# Swapping residues in an antibody Fv against a bacterial RidA family protein

The starting design is an antibody Fv that rests across loops and helices of its target, a bacterial RidA family protein.

Starting design: VH: DVQLQESGPSLVKPSQTLSLTCSVTGDLVSASIWSWIRKFPGNRLEYMGYVSYTGASLYNPSLKSRISITRDTSKNQYYLDLNSVTTEDTATYYCANGGPRYWGQGTLVTVSA VL: DIVLTQSPATLSVTPGNSVSLSCRASQSIGEKLHWYQQKSHESPRLLIKFTDILASGIPSRFSGSGSGTDFTLSINSVETEDFGMYFCQQSFQSPYTFGGGTKLEIK

Target: MTHQRILTKSSKDGDIFPDIDYRTSKAVRAGNMVFVEGQTGLTMDGSGFVGEGDPAAQADNAMKNVKVILEAAGARMEDICKITTYVTDASYRDLVYPVLARHMPAVYPCSTGVVVSALGKPYADFEIDVFAVIPSERAAETNSPGS

Predicted structure:
Amino acid sequence: MTHQRILTKSSKDGDIFPDIDYRTSKAVRAGNMVFVEGQTGLTMDGSGFVGEGDPAAQADNAMKNVKVILEAAGARMEDICKITTYVTDASYRDLVYPVLARHMPAVYPCSTGVVVSALGKPYADFEIDVFAVIPSERAAETNSPGS
Amino acid sequence: DVQLQESGPSLVKPSQTLSLTCSVTGDLVSASIWSWIRKFPGNRLEYMGYVSYTGASLYNPSLKSRISITRDTSKNQYYLDLNSVTTEDTATYYCANGGPRYWGQGTLVTVSA
Amino acid sequence: DIVLTQSPATLSVTPGNSVSLSCRASQSIGEKLHWYQQKSHESPRLLIKFTDILASGIPSRFSGSGSGTDFTLSINSVETEDFGMYFCQQSFQSPYTFGGGTKLEIK
């Protein structure tokens, strides 16, 4: 059995690394565990950025992306166990955490929050890592046979 | 094209609340961030704060106890309330969109007895 | 608070010549430095965001550079419409702050 690679992509399709084929996934599912790529204000298709200058809007977009990615992996928002948040200014926490709470009303994940000097793009002010674990009952229902 | 227009009193007495309205055309107040900036005599600019399209606000800490920035999406307007003003609050007040990209014309507010 | 120091306070130039305006931050602000133009009796307008990203509708004769604490706005071949005040602003840390401005005037 190999891990499930969810929504794979290549950096060669953009101008980020023109001489390097840097291949990633929006998520990887390993059994019951789901590892979600860090999410920002970047749209799912990479064509735009939501919330420039607005950390709360970036957090809202990031959580919408997380939902889509988790569902593509056979998980749900309530399966989130751990989040790590990154903001570029400490004052942004009061803006972003209420948004996260609206998206996770009864989830109660473990949370680490850090302040960093920069993220991958100069206009990115918020990023979130998400780890989820699908309960064994549902994980058996969503695994592919013959894996 | 986005256009912003400040409106409100040009004279406010000390200890009163300064209240300004920004009327927005060409964009939805519910779709962007909306800020207030003021320019003191002598060309010094101060970023006062914003309200985001989600309704969250960020305020300059020096004003935090006195400032409120709110919006009314049905009127496509947003507002500045600055409580307990003094003569040091005399400035030209601008409403602005984005980071900010588009600015209103500015309105001079004088705080005087 | 992060202090932005702009120099020179006034810069006199003949149209057609190129100029550079300086903004220095009191601490590193990464690339979170923005430039605005304010002409006489007009509202400010955004020229450059995040050090070197030209705002929509701004002529390519404007450019920005720098990082950390030292930033430059460059205008190649100054036109008569370019005279006015120029302000830098940081969005690295609340409170966001502005520089004191540089007046660009005809020589």
């Amino acid at each position: 059995m190999t891990h499930q690679r969810i929504l794979t992509k290549s950096s060669k399709d953009g101008d980020i690394f023109p001489d390097i084929d840097y291949r990633t996934s929006k998520a990887v599912r390993a059994g019951n565990m789901v590892f979600v790529e860090g999410q920002t204000g970047l749209t799912m298709d990479g064509s735009g950025f939501v919330g420039e200058g607005d950390p709360a809007a970036q957090a809202d977009n990031a959580m919408k992306n997380v939902k889509v990615i988790l569902e593509a992996a056979g998980a749900r928002m309530e399966d989130i166990c751990k989040i790590t948040t990154y903001v570029t200014d400490a004052s942004y926490r009061d803006l972003v955490y209420p948004v996260l709470a609206r998206h996770m009303p009864a989830v109660y994940p473990c949370s680490t929050g850090v302040v960093v000097s920069a993220l991958g793009k100069p206009y990115a002010d918020f990023e979130i890592d998400v780890f989820a674990v699908i309960p064994s009952e549902r994980a058996a229902e969503t695994n592919s046979p013959g894996s | 094209d986005v256009q912003l227009q400040e409106s409100g009193p040009s004279l406010v007495k000390p200890s009163q609340t300064l209240s300004l309205t920004c009327s927005v055309t060409g964009d939805l107040v519910s779709a962007s961030i909306w800020s207030w900036i003021r320019k003191f005599p002598g060309n010094r600019l101060e970023y006062m704060g914003y309200v985001s399209y989600t309704g969250a606000s960020l305020y300059n800490p020096s004003l935090k106890s006195r400032i409120s920035i709110t919006r009314d999406t049905s009127k496509n307007q947003y507002y500045l309330d600055l409580n307990s003003v003094t003569t040091e609050d005399t400035a030209t007040y601008y409403c602005a969109n984005g980071g900010p990209r588009y600015w209103g014309q500015g309105t001079l507010v004088t705080v005087s007895a | 608070d992060i202090v932005l120091t702009q120099s020179p306070a006034t810069l006199s130039v003949t149209p057609g010549n190129s100029v550079s305006l300086s903004c220095r931050a009191s601490q590193s602000i990464g690339e979170k430095l923005h430039w605005y133009q304010q002409k006489s009796h007009e509202s400010p307008r955004l020229l450059i965001k995040f050090t070197d990203i030209l705002a929509s509708g701004i002529p390519s004769r404007f450019s920005g550079s720098g990082s950390g604490t030292d930033f430059t706005l460059s205008i190649n071949s100054v036109e008569t419409e370019d005279f006015g005040m120029y302000f830098c602003q940081q969005s690295f840390q609340s409170p966001y702050t502005f520089g004191g401005g540089t007046k660009l005037e005809i020589k």

All structures here are computed, so every effect on binding is a prediction, not a measurement. Numbering runs sequentially along each chain. Binder residues are marked VH or VL, and unmarked residues belong to the target.

VH I33 and VH S52 meet target D54, VH Y53 and VH T54 lie along the helix bearing A56, A57 and D60, and VH L58 rests on L95. VL K49 and VL K32 pair with the acidic E52 and D125, respectively. VL F50 covers E52, P122 and Y123, while CDR-L3 reaches D89, Y92 and S117. This design is the current lead as the trials begin.

## Trial 1: VH S52T + VL Y96F

Q: VH S52 hydrogen-bonds to D54, and VL Y96 to Y92. What happens with threonine and phenylalanine in their places?

A: The variant ranks far lower than the current lead and cannot be placed reliably on the target. Phenylalanine lacks tyrosine's hydroxyl, and threonine's extra methyl may crowd D54, so either swap could be responsible.

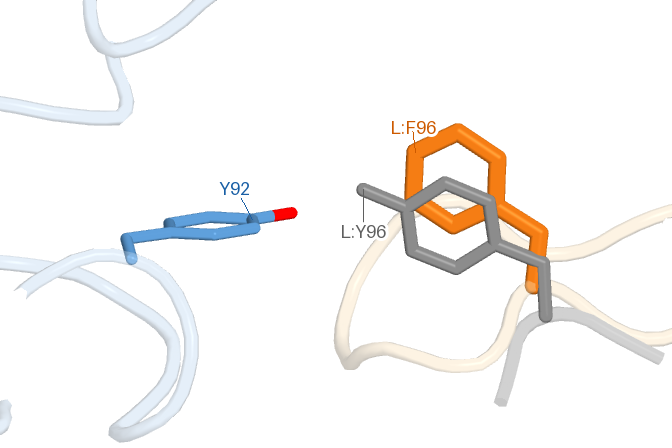
VL Y96F beside target Y92, overlaid on the earlier pose, with the old side chain gray, the new one orange and the target blue. Dashes in these pictures mark polar contacts in a single prediction; the discussion ignores those that don't recur across predictions.

## Trial 2: VH S57L + VL F92L

Q: VH S57 grazes L95, and VL F92 rests against S117. How does leucine fare at both positions?

A: It ranks far lower, and the binding pose becomes uncertain. Leucine may be too bulky for the serine's spot or a poor substitute for the flat ring, but there are no dependable contacts to tell.

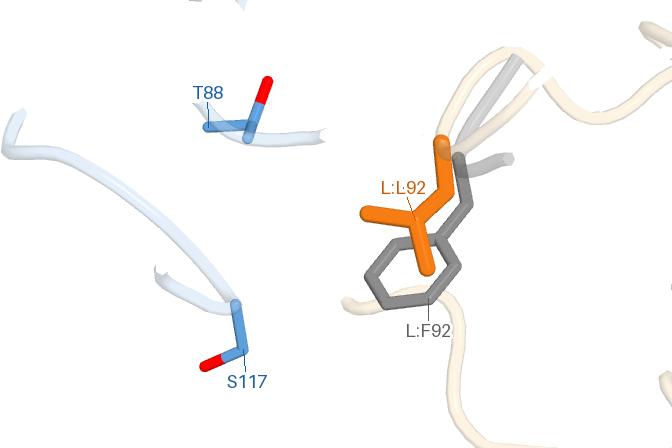
VL F92L overlaid on the earlier pose, with target T88 and S117.

## Trial 3: VH S52Y + VH T54W + VL K32Y

Q: VH S52 bonds to D54, VH T54 touches A56, and VL K32 forms a salt bridge with D125. What if all three become aromatic?

A: The design ranks far lower, with no trustworthy placement. Large rings may not fit where small CDR-H2 side chains sit close to the target, and tyrosine cannot supply lysine's charge.

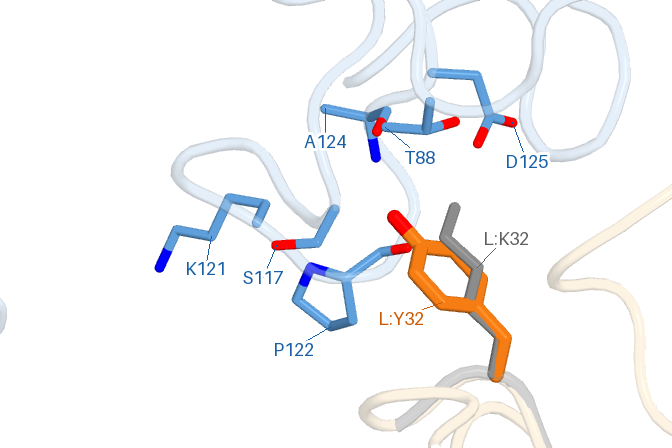
VL K32Y overlaid on the earlier pose, with target residues including P122 and D125.

## Trial 4: VH S52G + VL Y96G

Q: What comes of replacing VH S52 and VL Y96, the hydrogen-bond partners of D54 and Y92, with glycine?

A: This pair ranks far lower, leaving the pose unresolved. Glycine removes both hydroxyls along with the tyrosine ring, and it may also loosen the loops.

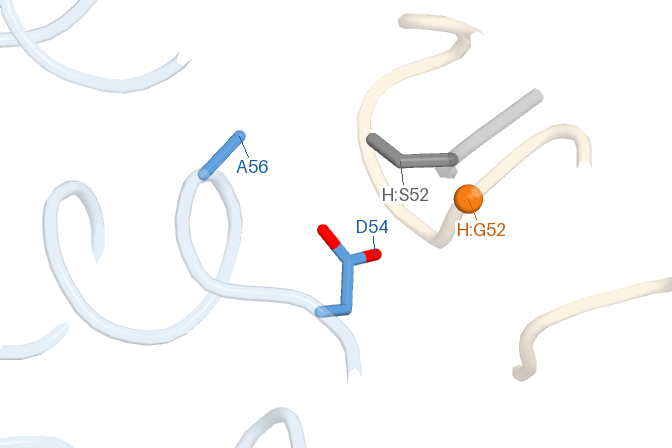
VH S52G with target D54 and A56.

## Trial 5: VH S52L + VH T54V + VH L58V

Q: In CDR-H2, VH S52 bonds to D54, VH T54 meets A56, and VH L58 leans on L95. How do leucine, valine and valine compare?

A: Together they rank far lower, and no reliable complex emerges. Leucine cannot hydrogen-bond to D54, and VH V58 may fall short of L95, though no single swap can be blamed.

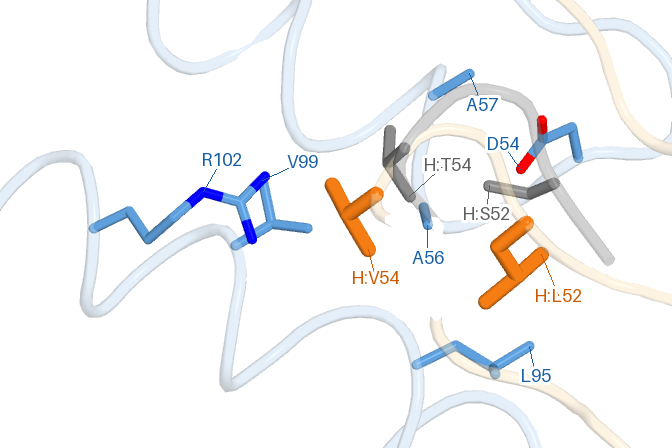
VH T54V + VH S52L overlaid on the earlier pose, with target residues including D54, A56 and A57.

## Trial 6: VH L58V + VL K49Q + VL F50M

Q: VH L58 touches L95, the framework residue VL K49 pairs with E52, and VL F50 lies against E52, P122 and Y123. What do valine, glutamine and methionine bring?

A: The result ranks far lower, and its position on the target is unclear. Giving up a charge pair, an aromatic face and some hydrophobic reach is probably too much at once.

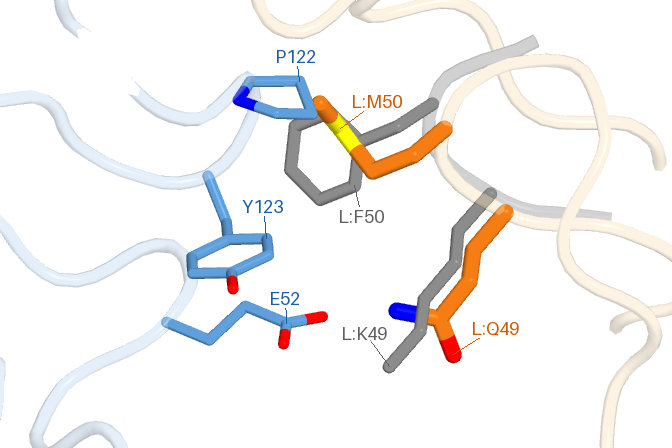
VL F50M + VL K49Q overlaid on the earlier pose, with target E52, P122 and Y123.

## Trial 7: VL K32Q + VL Y96R

Q: VL K32 pairs with D125, and VL Y96 bonds to Y92. What if they become glutamine and arginine?

A: The variant ranks far lower and has no dependable pose, so the starting design remains the current lead. Neutral glutamine cannot form the salt bridge, and arginine may bury an unpaired charge near Y92.

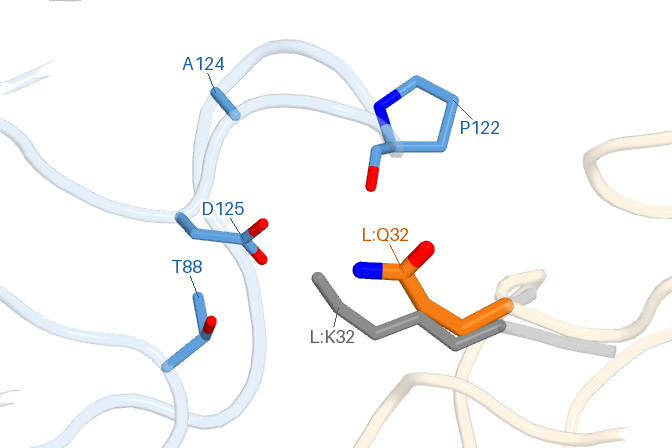
VL K32Q overlaid on the earlier pose, with target T88, P122, A124 and D125.

## Trial 8: VL E31L + VL F92K + VL Q93R

Q: VL E31 only brushes P122, VL F92 rests on S117, and VL Q93 hardly reaches D89. How do leucine, lysine and arginine fare?

A: The trio ranks higher and becomes the current lead. VL L31 settles against P122, VL K92 hydrogen-bonds to the backbone of T88 and S117, and VL R93 forms a salt bridge with D89. VL S91 also gains a backbone hydrogen bond to Y92. Leucine plausibly suits proline's nonpolar ring, and added positive charge this acidic surface, but their shares cannot be separated.

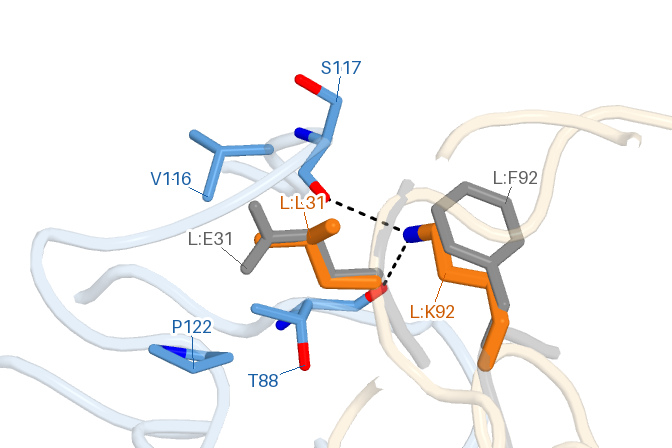
VL F92K + VL E31L with target T88, V116, S117 and P122.

## Trial 9: VH G98A + VL G30V

Q: Neither VH G98 in CDR-H3 nor VL G30 in CDR-L1 touches the target consistently. What happens with alanine and valine there?

A: The design ranks higher, and both swaps carry forward. VH A98 still makes no lasting contact, VL V30 skims S117 and A118, and VL K92 now nestles against S117. These modest gains may not explain everything, and replacing flexible glycines could also steady the loops.

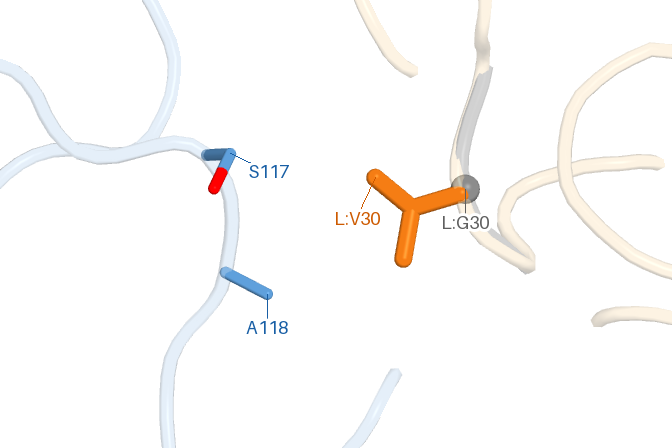
VL G30V with target S117 and A118.

## Trial 10: VL K32Y + VL F50Y

Q: VL K32 bonds to the P122 backbone and pairs with D125, while VL F50 covers E52, P122 and Y123. What does tyrosine do at both?

A: It ranks far lower than the current lead. VL Y32 keeps the backbone bond and presses against P122, but the salt bridge disappears. VL Y50 retains its predecessor's contacts, and VH L58 adds one with Y92. Leaving D125 without its charged partner is the likeliest cost, though the added hydroxyl on VL Y50 may contribute.

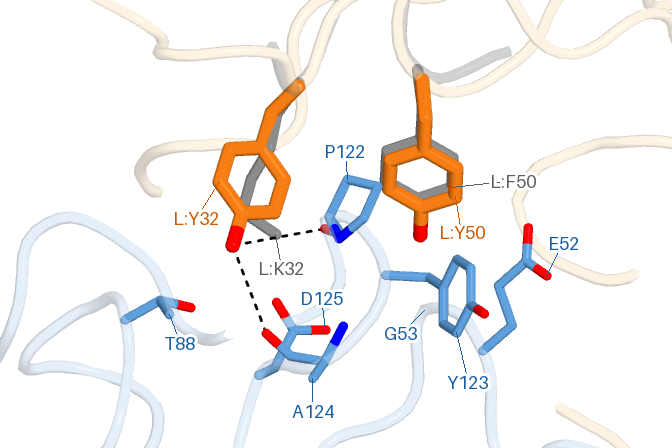
VL K32Y + VL F50Y with target residues including E52, P122, Y123 and D125.

## Trial 11: VH T54V + VL R93S

Q: VH T54 lies against A56 and A57, and VL R93 has a salt bridge to D89. How do valine and serine compare?

A: They rank higher, making this the current lead. VH V54 keeps both alanine contacts and reaches D60, while VL S93 holds D89 through a hydrogen bond. Valine, similar to threonine in shape but nonpolar, may suit the alanines better, and serine may cost less to hold still than arginine. Either swap could drive the gain.

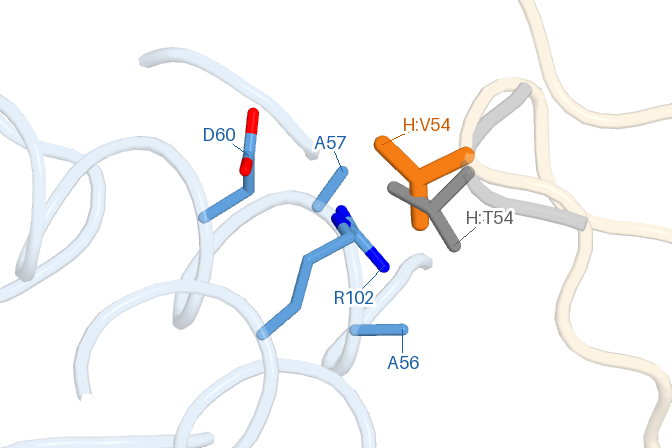
VH T54V with target A56, A57, D60 and R102.

## Trial 12: VH A31E + VH S32R

Q: VH A31 and VH S32 in CDR-H1 have no persistent target contacts. What if they become glutamate and arginine?

A: The variant ranks lower. Neither new side chain engages the target, and the backbone bond between VL S91 and Y92 is lost. A subtle shift in seating is possible, but local contacts do not explain the result.

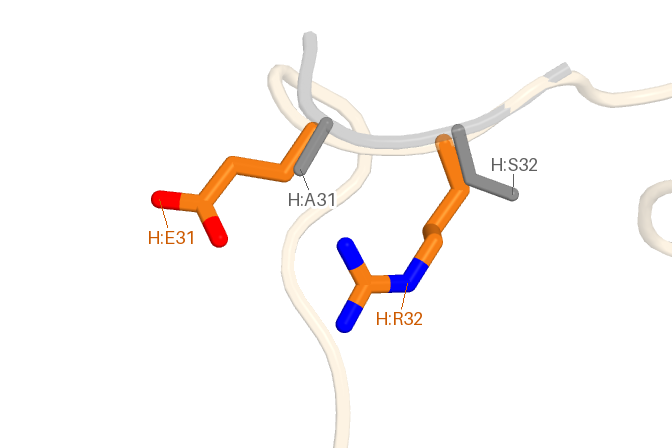
VH A31E + VH S32R, with no target residue near enough to draw.

## Trial 13: VH S52A + VL K32R + VL S93R

Q: VH S52 bonds to D54, VL K32 holds D125 and the P122 backbone, and VL S93 bonds to D89. What follows from an alanine and two arginines?

A: This combination ranks far lower. VH A52 lets go of D54, and VL R93 only grazes D89. VL R32 keeps lysine's interactions, touches T88 and bonds to the A124 backbone. VH Y50 gains contact with L95 and VH Y53 with D60, but VH V54 leaves A56 and A57, and VH L58 leaves L95. Losing the serine's bond may unseat CDR-H2, although the bulkier arginines could also move the binder.

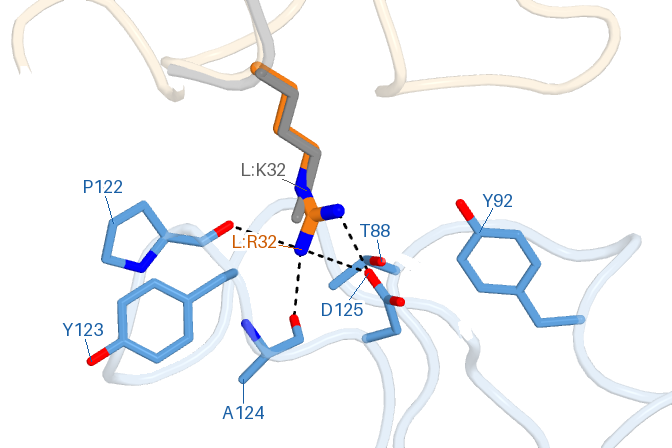
VL K32R with target residues including T88, P122, A124 and D125.

## Trial 14: VL K49L + VL S93R

Q: VL K49 lies against E52 in a salt bridge, and VL S93 bonds to D89. How do leucine and arginine fare?

A: The pair ranks lower, so the current lead stands. VL L49 scarcely reaches E52, while VL R93 rests against D89 and forms a salt bridge. That new pairing apparently fails to repay the loss at E52, and arginine may itself be less suitable than serine.

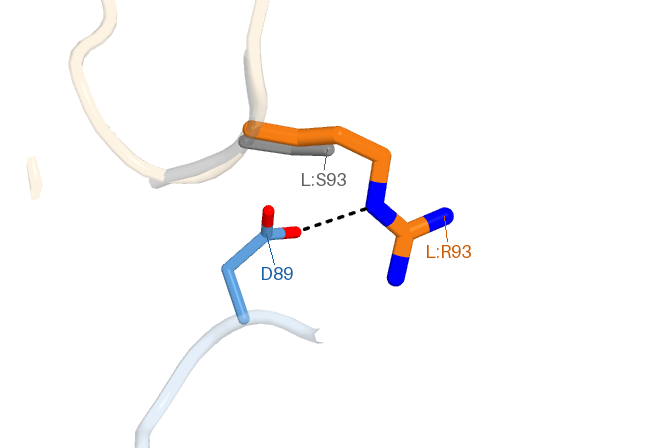
VL S93R with target D89.

## The final design

The best design comes from trial 11 and ranks far higher than the start, with a confidently predicted interface. It carries VH T54V + VH G98A + VL G30V + VL E31L + VL F92K + VL Q93S.

Final design: VH: DVQLQESGPSLVKPSQTLSLTCSVTGDLVSASIWSWIRKFPGNRLEYMGYVSYVGASLYNPSLKSRISITRDTSKNQYYLDLNSVTTEDTATYYCANAGPRYWGQGTLVTVSA VL: DIVLTQSPATLSVTPGNSVSLSCRASQSIVLKLHWYQQKSHESPRLLIKFTDILASGIPSRFSGSGSGTDFTLSINSVETEDFGMYFCQQSKSSPYTFGGGTKLEIK

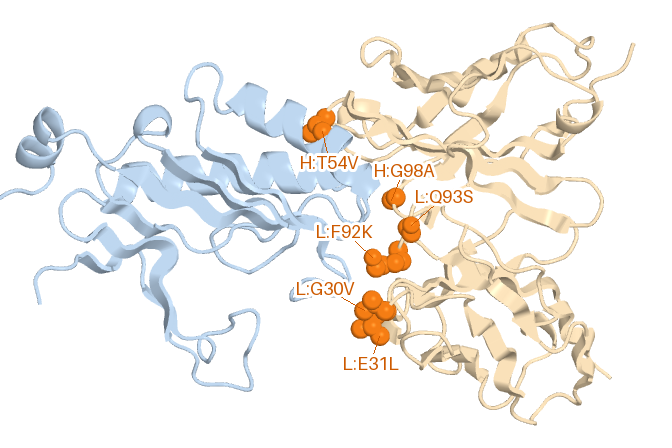
The whole final complex, with the target pale blue, the binder pale orange and side chains that differ from the start as orange spheres.

## What this target wants from a binder

The predictions favor a partner for each of several target acids: lysines at VL 32 and VL 49 for D125 and E52, and small hydroxyl side chains at VH 52 and VL 93 for D54 and D89. They also favor lysine at VL 92 for the T88 backbone and tyrosine at VL 96 for Y92.

Around these polar contacts, they favor medium-sized nonpolar residues: VH I33 beside D54, VH V54 on A56 and A57, VH L58 on L95, VL V30 on S117 and VL L31 on P122. Aromatic rings complete the surface, with VH Y53 on A57 and VL F50 across E52, P122 and Y123.

Because the swaps come in groups, these lessons are inferences. Still, every variant that replaces VH S52 or VL Y96, or removes the charge at VL 32 or VL 49, ranks lower, as does the charged pair in CDR-H1. The predictions favor avoiding those swaps and improving the fit around the existing polar anchors.